Target: hydroxymyristoyl-ACP dehydratase from Xanthomonadales (possibly a single domain).

Target sequence: MSEHATDRFRVAPDHPALPGHFPGNPLVPGVVVLDRVAAALEARGVVLAGFAQVKFAATLKPGEDARIELEPRDARWRFRVLRDADVVAAGEALAR

Starting nanobody (VHH), numbered sequentially along the chain: EVQLVESGGGLVQPGGSLRLSCTTSTSLSSIDILGWYRQAPGKQRELVASIKRDGTIYYADSMKGRFTISRDNARNTVFLEMNNLTTEDTAVYYCNATIIYSDGSFNFYWGQGTQVTVSS

The predicted pose of the binder on its target:
């Protein structure tokens, strides 16, 4: 079993990207989720050009633990972001 | 796939101004959201400004009144005019393109970035 520190994340309730948009029910923006996927790939030495076929299947609240699964597929990386067993986001990362 | 090339970064003194440019490999009319992000050392990448296909513009609160996003469709170029810069604006600035498909999926592209350094 191997695991990078960047493969898990939690967004703090006071994160600067959270204020003002969803009072009473804050949600983690999709760009924050994708930035964490990017960080996990950069930790593996991957230089990213973008993402393709991204879908957000569930929302992530501040304080919830998230896990990033990565699978290399030729010139691309398939990713999933999970909260427990639920898929939050999935797609492909495009390497330069 | 959309390729994006940023330019216009550099060293500027506090209170100074810079204009960033981003040229896209496809027509701007084929892109649903154009944006500028930045990443300071040790920080996460954050949205600075965006412009939708219909012309709707968003600015992050800390950039409001100082930064202006605009575009030139004829030249496939999006701009970020930055004024009254402070050392807190030091970061790599990335141009971004988002294409949204009818099935709810999307593609999200950015370039290699351009360094902006605000220092006396």
């Amino acid at each position: 079993m191997s695991e990078h520190a960047t493969d898990r994340f939690r967004v703090a309730p006071d994160h600067p990207a959270l204020p003002g948009h969803f009072p009473g029910n804050p949600l983690v923006p999709g760009v924050v989720v994708l930035d964490r996927v990017a960080a996990a790939l950069e930790a593996r030495g991957v230089v990213l050009a973008g993402f393709a076929q991204v879908k957000f299947a569930a929302t992530l609240k501040p304080g919830e633990d998230a896990r990033i699964e990565l699978e290399p597929r030729d010139a691309r990386w398939r990713f999933r972001v999970l909260r427990d067993a639920d898929v939050v986001a999935a797609g492909e990362a495009l390497a330069r | 796939e959309v390729q994006l090339v940023e330019s216009g970064g550099g060293l500027v003194q506090p209170g100074g101004s810079l204009r960033l440019s981003c040229t896209t490999s496809t027509s701007l009319s084929s892109i649903d959201i154009l944006g500028w992000y930045r990443q300071a050392p040790g920080k996460q990448r954050e949205l600075v400004a965006s412009i939708k296909r219909d012309g709707t513009i968003y600015y992050a609160d800390s950039m409001k009144g100082r930064f202006t996003i605009s575009r030139d469709n004829a030249r496939n170029t999006v701009f970020l005019e930055m004024n009254n810069l402070t050392t807190e604006d030091t970061a790599v600035y990335y141009c971004n393109a988002t294409i949204i498909y009818s099935d709810g999926s999307f593609n999200f592209y950015w370039g290699q970035g351009t360094q902006v350094t605000v220092s006396s």

All structures and binding effects described here were predicted computationally, and none was measured experimentally.

## Mutant 1

Y58L+G104W+F106M was made on the starting nanobody, the first template. Binder Y58 (CDR2) grazed target H21, and G104 (CDR3) grazed target V54 and K55. Binder F106 (CDR3) rested against target L34, V54 and F56, with backbone hydrogen bonds to Q53 and V54. With these substitutions, binding was predicted to weaken greatly, and no reliable pose emerged. Tryptophan may have crowded a position that previously had no side chain.

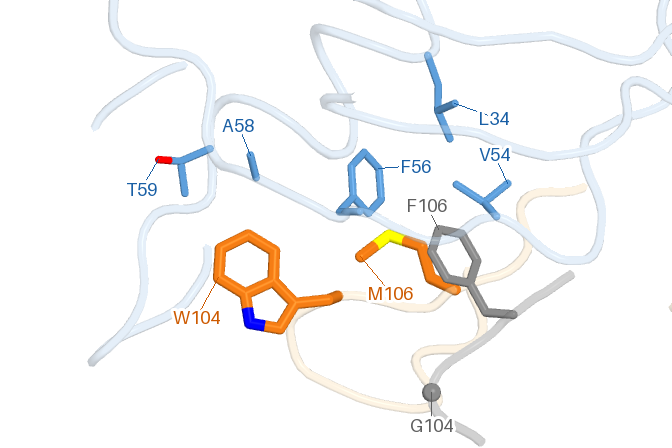
F106M and G104W near target L34, V54 and F56, with old side chains gray, new ones orange and target residues blue. Throughout, dashed lines are the polar contacts of just the one model drawn; only those that persist from model to model count as bonds in the text.

## Mutant 2

D103E+S105T+Y109F altered CDR3, where D103 hydrogen-bonded through backbone to target K55, S105 lay against target Q53 and K55, and Y109 met target L94. The mutant's predicted affinity fell sharply, and its placement was uncertain. The template's contacts did not explain why such conservative changes cost so much.

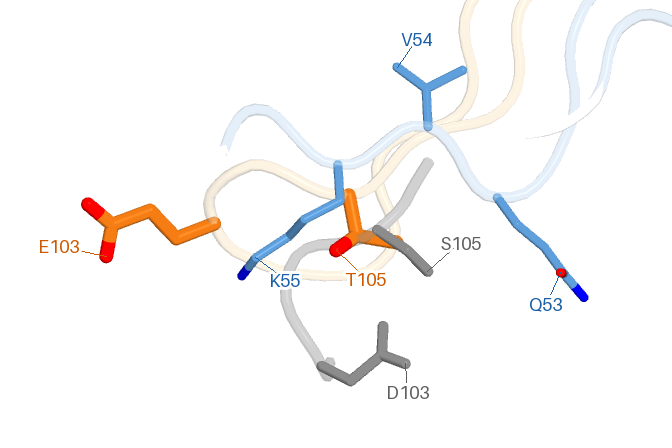
S105T and D103E beside target Q53, V54 and K55.

## Mutant 3

G104P+S105G+F106P+N107E replaced four consecutive CDR3 residues that ran along target A52 to F56. Binder N107 had contacted target A52 and hydrogen-bonded to the Q53 backbone. Predicted affinity was greatly diminished versus the template, with no dependable pose. Proline lacks an amide hydrogen, so at binder 106 it probably disrupted pairing with the target strand.

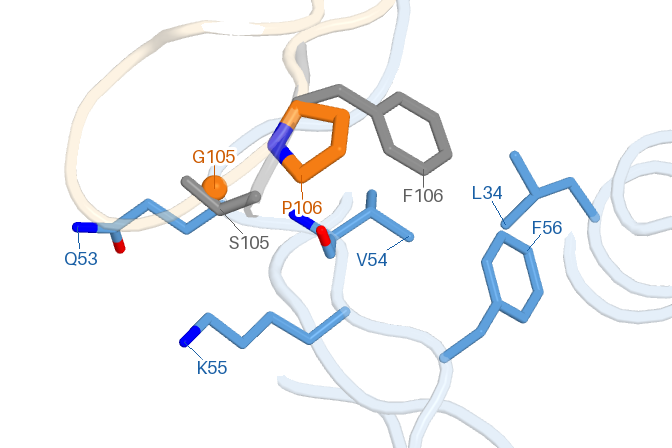
F106P and S105G, laid onto the template's pose, near target L34 and Q53 to F56.

## Mutant 4

F106W+N107I changed the binder residues facing the target's L34/V54/F56 patch and A52. Following these substitutions, the modelled complex showed impaired binding and no settled arrangement. The larger indole may have fitted the patch poorly, and isoleucine could not reproduce asparagine's side-chain hydrogen bonding.

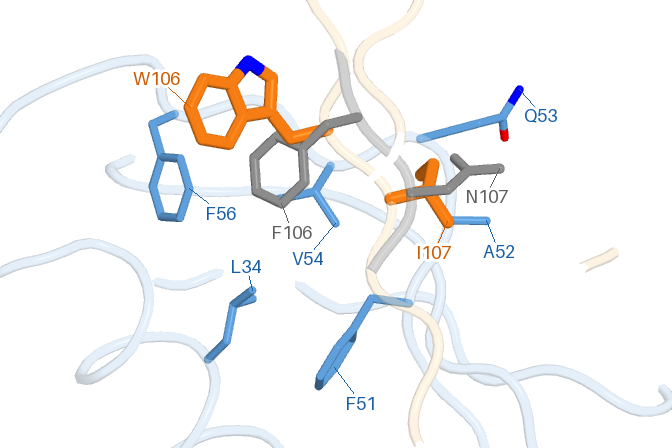
F106W and N107I, laid onto the template's pose, near target L34, A52, V54 and F56.

## Mutant 5

D54G+F106L combined a change at CDR2 D54, which had no lasting target contact, with another at binder F106 on the hydrophobic patch. This binder was expected to bind less tightly than the template and could not be placed reliably. Leucine is shorter than phenylalanine and may have filled the patch less well, although its effect was not isolated.

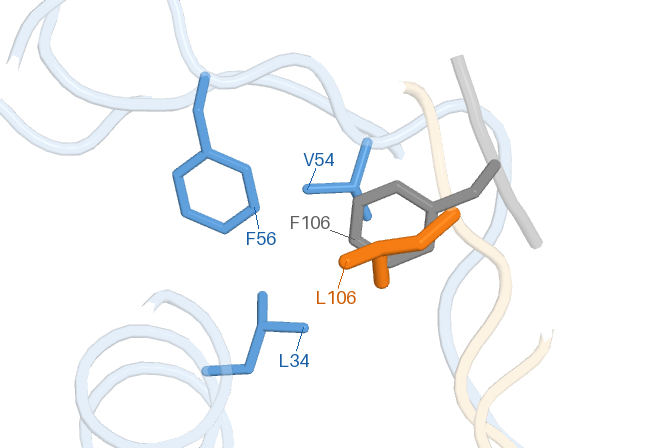
F106L beside target L34, V54 and F56.

## Mutant 6

I57L+T98I+F106L+F108L included binder I57 (CDR2) and T98 (CDR3), neither in regular contact with the target. Binder F108, close to F106 in CDR3, lay against target L34 and F51 and paired with the F51 backbone. Predicted binding placed the mutant far below the template, without a trustworthy pose. Two leucines may have covered the hydrophobic surface inadequately.

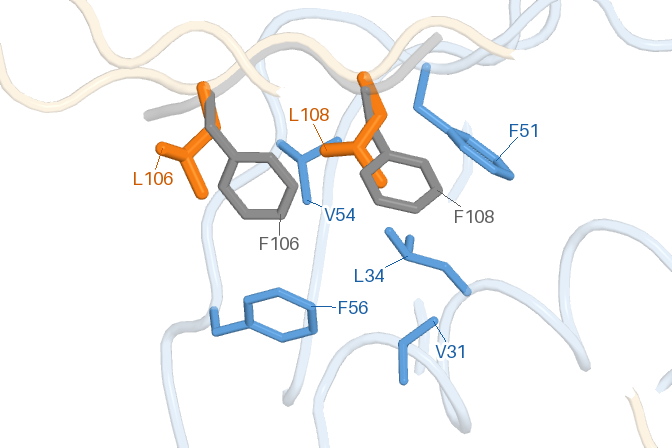
F106L and F108L, laid onto the template's pose, near target L34, F51, V54 and F56.

## Mutant 7

F106R+N107S replaced the binder ring on target L34, V54 and F56 and the amide beside target A52 and Q53. With this pair applied, binding was predicted to weaken markedly, and the pose was unresolved. Arginine's charge would be costly to bury among nonpolar side chains.

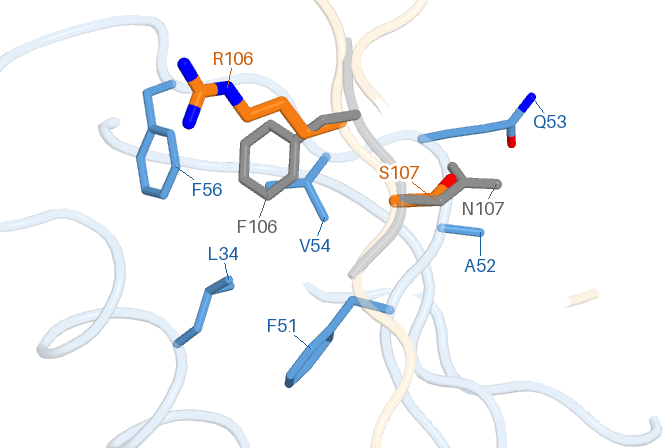
F106R and N107S, laid onto the template's pose, near target L34, A52, V54 and F56.

## Mutant 8

Y58Q+D103Q+S105L altered the binder's light contact with target H21 and its contacts with target Q53 and K55. Predicted affinity decreased steeply, and no convincing complex formed. Leucine may have suited these polar neighbours less than serine did, and D103Q removed a negative charge near the target lysine.

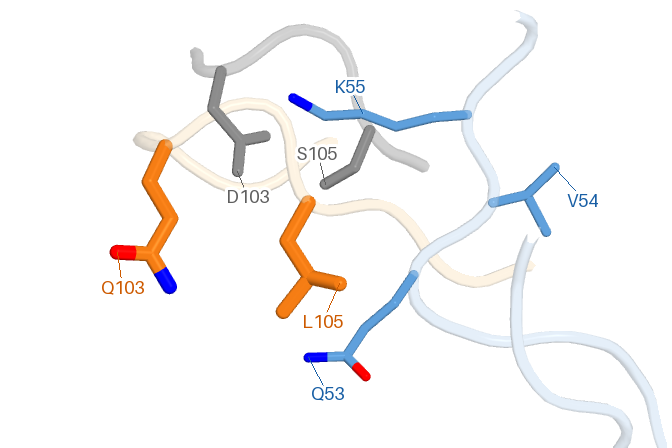
S105L and D103Q, laid onto the template's pose, beside target Q53, V54 and K55.

## Mutant 9

G104N+F106M+F108L+Y109V replaced the CDR3 glycine near target V54 and K55, both phenylalanines on target L34 and its neighbours, and the tyrosine on target L94. Predicted affinity improved over the template, and this mutant became the new template.

Binder M106 kept the backbone bonds to target Q53 and V54 and contacted V54 and F56, though no longer L34. Binder L108 preserved the contacts with target L34 and F51, including the backbone pairing. Binder N104 brushed target V54, while V109 brushed target A49 and G50. Flexible methionine and a smaller leucine may have let the strands settle together. However, F106M and F108L had each appeared in a mutant with weaker predicted binding, so the gain could be assigned only to the combination.

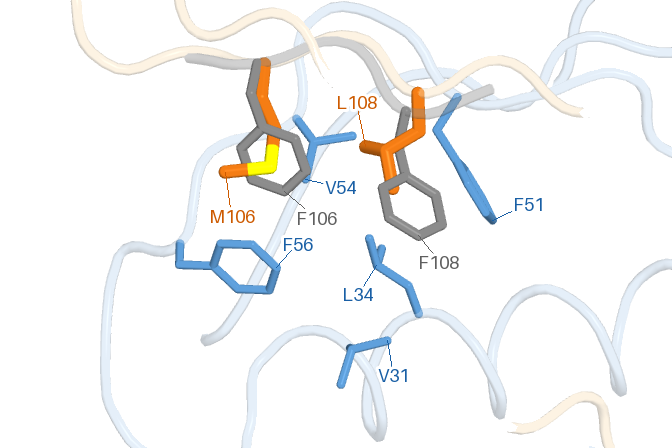
F106M and F108L against target L34, F51, V54 and F56.

## Mutant 10

N104M+N107I+L108E changed binder residues that touched target V54 lightly (N104), A52 and Q53 (N107), and L34 and F51 (L108). The modelled complex showed severely impaired binding and no reliable geometry. A carboxylate on the hydrophobic L34/F51 surface was the most plausible liability.

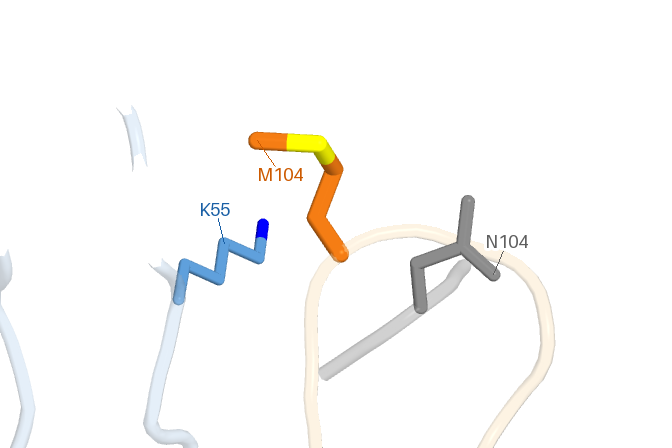
N104M, laid onto the template's pose, near target K55.

## Mutant 11

D103S+N104G+L108F+V109I restored two starting residues and changed two others. Binder L108 had rested on target L34 and F51, while D103, N104 and V109 only skimmed target K55, V54 and A49/G50, respectively. This binder was predicted to bind less tightly than the template.

Binder F108 reached further, adding target V54 and F56, while binder M106 lost its packing against V54. Binder S103 and G104 kept the faint contacts, and I109 also grazed target F51 and L94. The ring may have competed with methionine for the same surface, so that wider contact brought no benefit.

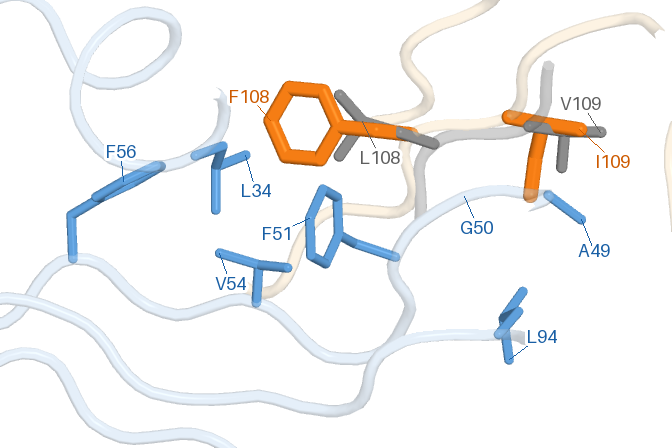
L108F and V109I near target L34, A49 to F51, V54, F56 and L94.

## Mutant 12

M106K+N107A replaced the binder methionine on target V54 and F56 and the asparagine at target A52 and Q53. In predicted binding it fell well below the template, and its position was indeterminate. Lysine resembles methionine in shape, but its charged tip probably suited the patch poorly. Alanine also offered little to cover target A52.

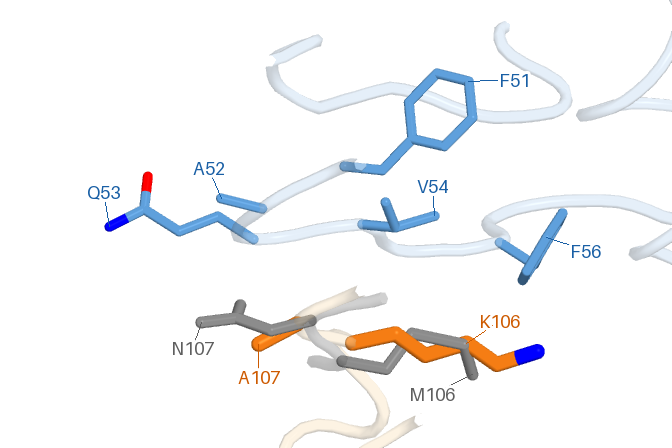
M106K and N107A, laid onto the template's pose, near target A52, V54 and F56.

## Mutant 13

L28I+Y58N+N107L changed binder L28 (CDR1) and Y58, neither in steady target contact in this template, and N107, which met target A52 and the Q53 backbone. With these substitutions, binding was predicted to strengthen, and all three were carried forward.

Binder L107 stayed against target A52 without the hydrogen bond, I28 and N58 made no persistent contact, and M106 lost its packing against target V54. Leucine may have matched the nonpolar alanine better, though the other substitutions could have contributed indirectly. Isoleucine had accompanied predicted losses at this position, so shape or the accompanying changes probably mattered too.

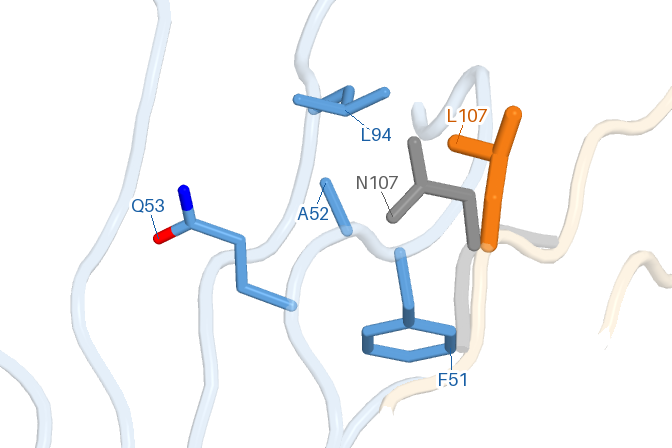
N107L near target F51, A52, Q53 and L94.

## Mutant 14

D54G+T98I altered two binder residues, in CDR2 and CDR3, that had no consistent target contact. The mutant's predicted affinity increased, and it became the template. Binder I98 lightly touched target V31, binder framework Y37 lost its contact with that residue, and G54 remained off the interface. Isoleucine is a reasonable partner for valine, but so slight a contact did not explain the gain. Both substitutions had earlier accompanied predicted losses, each alongside F106L.

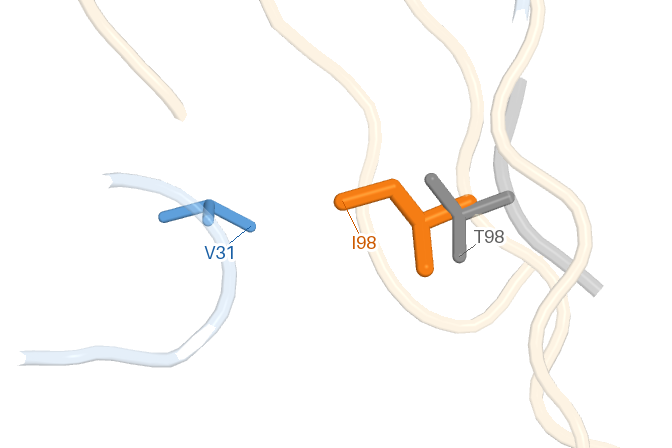
T98I beside target V31.

## Mutant 15

S105F+M106N+L107N changed the CDR3 stretch contacting target Q53 and K55 (S105), V54 and F56 (M106), and A52 (L107). Predicted affinity was much reduced versus the template, with no credible pose. Asparagine had been tolerated at binder 107, so the likelier causes were a bulky ring at 105 and a short polar side chain at 106.

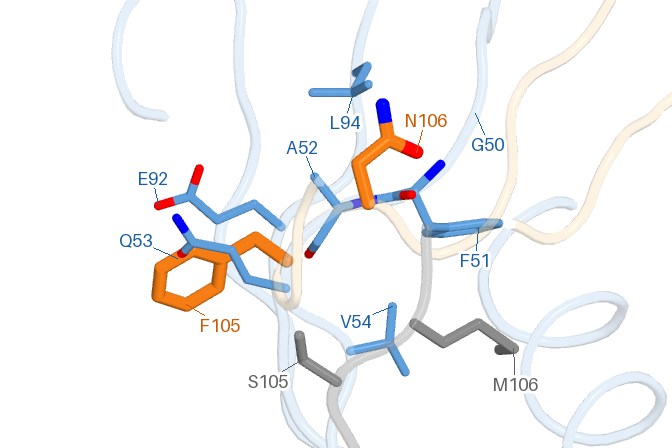
M106N and S105F, laid onto the template's pose, near target F51 to V54 and L94.

## Mutant 16

N104G+M106R replaced binder N104, which grazed target V54 and K55, and M106, which again lay on target V54 and F56. The modelled complex showed greatly impaired binding and an uncertain pose. Glycine at 104 had been compatible with a defined complex before, which pointed to the charge at 106.

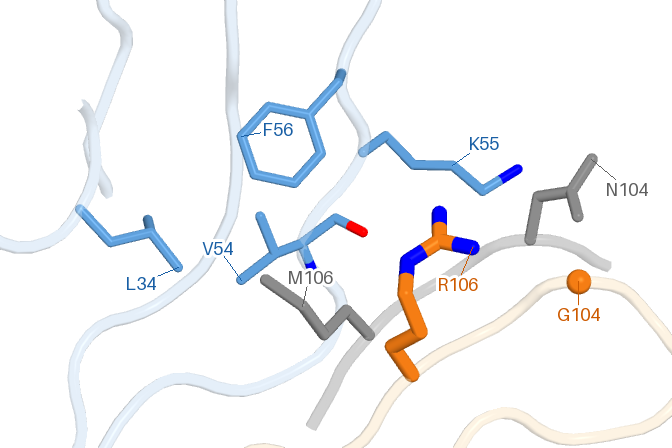
M106R and N104G, laid onto the template's pose, near target L34, V54, K55 and F56.

## Mutant 17

S105G+L108S+V109A shortened the binder side chains at target Q53/K55, F51 and A49/G50, respectively. This binder was expected to bind far less tightly, and no dependable placement was found. Serine at 108 probably left target F51 poorly covered, while glycine may have loosened the pairing strand.

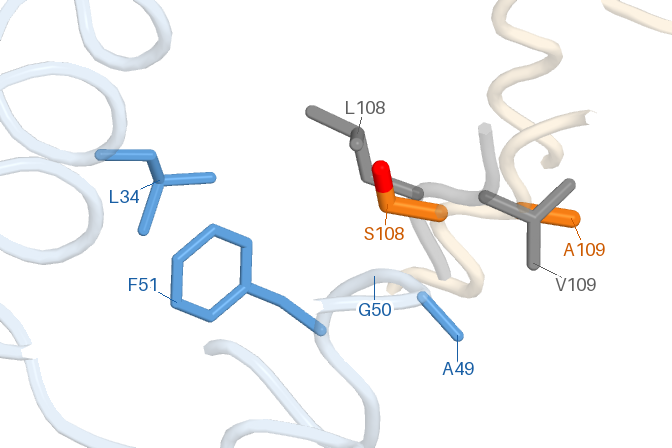
L108S and V109A, laid onto the template's pose, near target L34 and A49 to F51.

## Mutant 18

N58D+S105N+L108F+V109T changed the noncontacting binder N58, together with S105 on target Q53 and K55, L108 on target F51, and V109 near target A49 and G50. The prediction put its binding far below the template's, with no well-defined pose. As suggested for mutant 11, phenylalanine may have crowded binder M106, but the other substitutions could equally have been responsible.

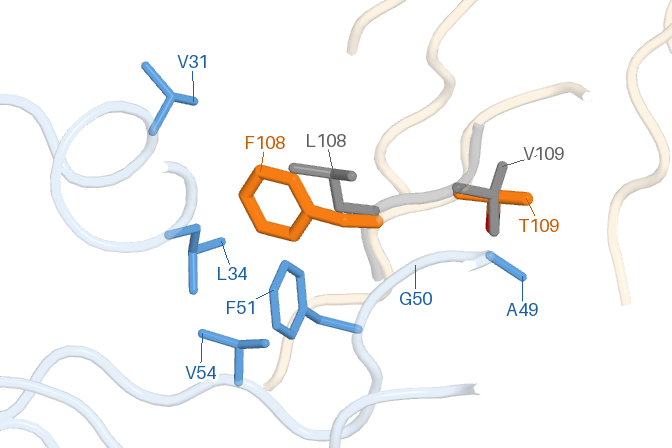
L108F and V109T near target L34, A49 to F51 and V54.

## Mutant 19

L107E+V109M replaced the binder leucine on target A52 and the valine skimming target A49 and G50. With both applied, binding was predicted to weaken substantially, and the pose was unreliable. Glutamate, also present in mutant 3, probably matched the nonpolar A52 contact poorly, although methionine's share was unknown.

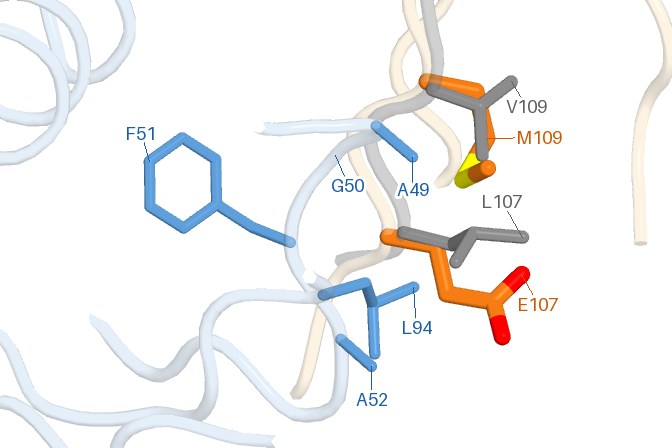
L107E and V109M near target A49 to A52 and L94.

## Final design and target preferences

The best design was mutant 14, carrying L28I+D54G+Y58N+T98I+G104N+F106M+N107L+F108L+Y109V. Its predicted binding was far better than that of the starting nanobody, and its interface was modelled with confidence.

Final sequence: EVQLVESGGGLVQPGGSLRLSCTTSTSISSIDILGWYRQAPGKQRELVASIKRGGTINYADSMKGRFTISRDNARNTVFLEMNNLTTEDTAVYYCNAIIIYSDNSMLLVWGQGTQVTVSS

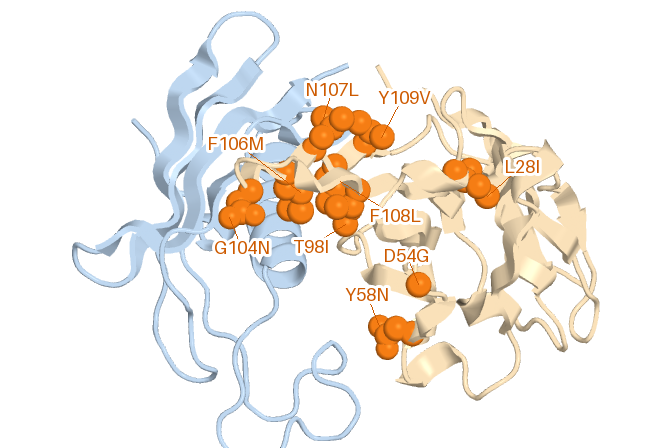
The final complex, with the target pale blue, the binder pale orange and side chains differing from the start shown as orange spheres.

The predictions favored a binder that paired with the target's A49 to F56 strand. Backbone hydrogen bonds joined binder M106 to target Q53 and V54, L108 to F51, and W110 to A49, and W110 also covered target G50 and F51. At the edges, binder D103 hydrogen-bonded to target K55, and W110 and G111 to target R96. The framework also engaged a target helix: binder Q44 contacted A39, while Q39 hydrogen-bonded and R45 formed a salt bridge to target E42.

Along the paired strand, the predictions favored medium-sized hydrophobic side chains in combination: methionine at binder 106 for target V54 and F56, leucine at 107 for A52, and leucine at 108 for F51. The favored flanking residues were aspartate at 103, asparagine at 104, serine at 105 and valine at 109. Every mutant that replaced S105 lost predicted affinity, although that position was never changed alone.

The predictions disfavored charged residues at binder 106 to 108, proline in the pairing segment, small polar residues at 106 or 108, and phenylalanine at 108 alongside M106. Because every mutant combined substitutions, these preferences remained inferences about sets of residues.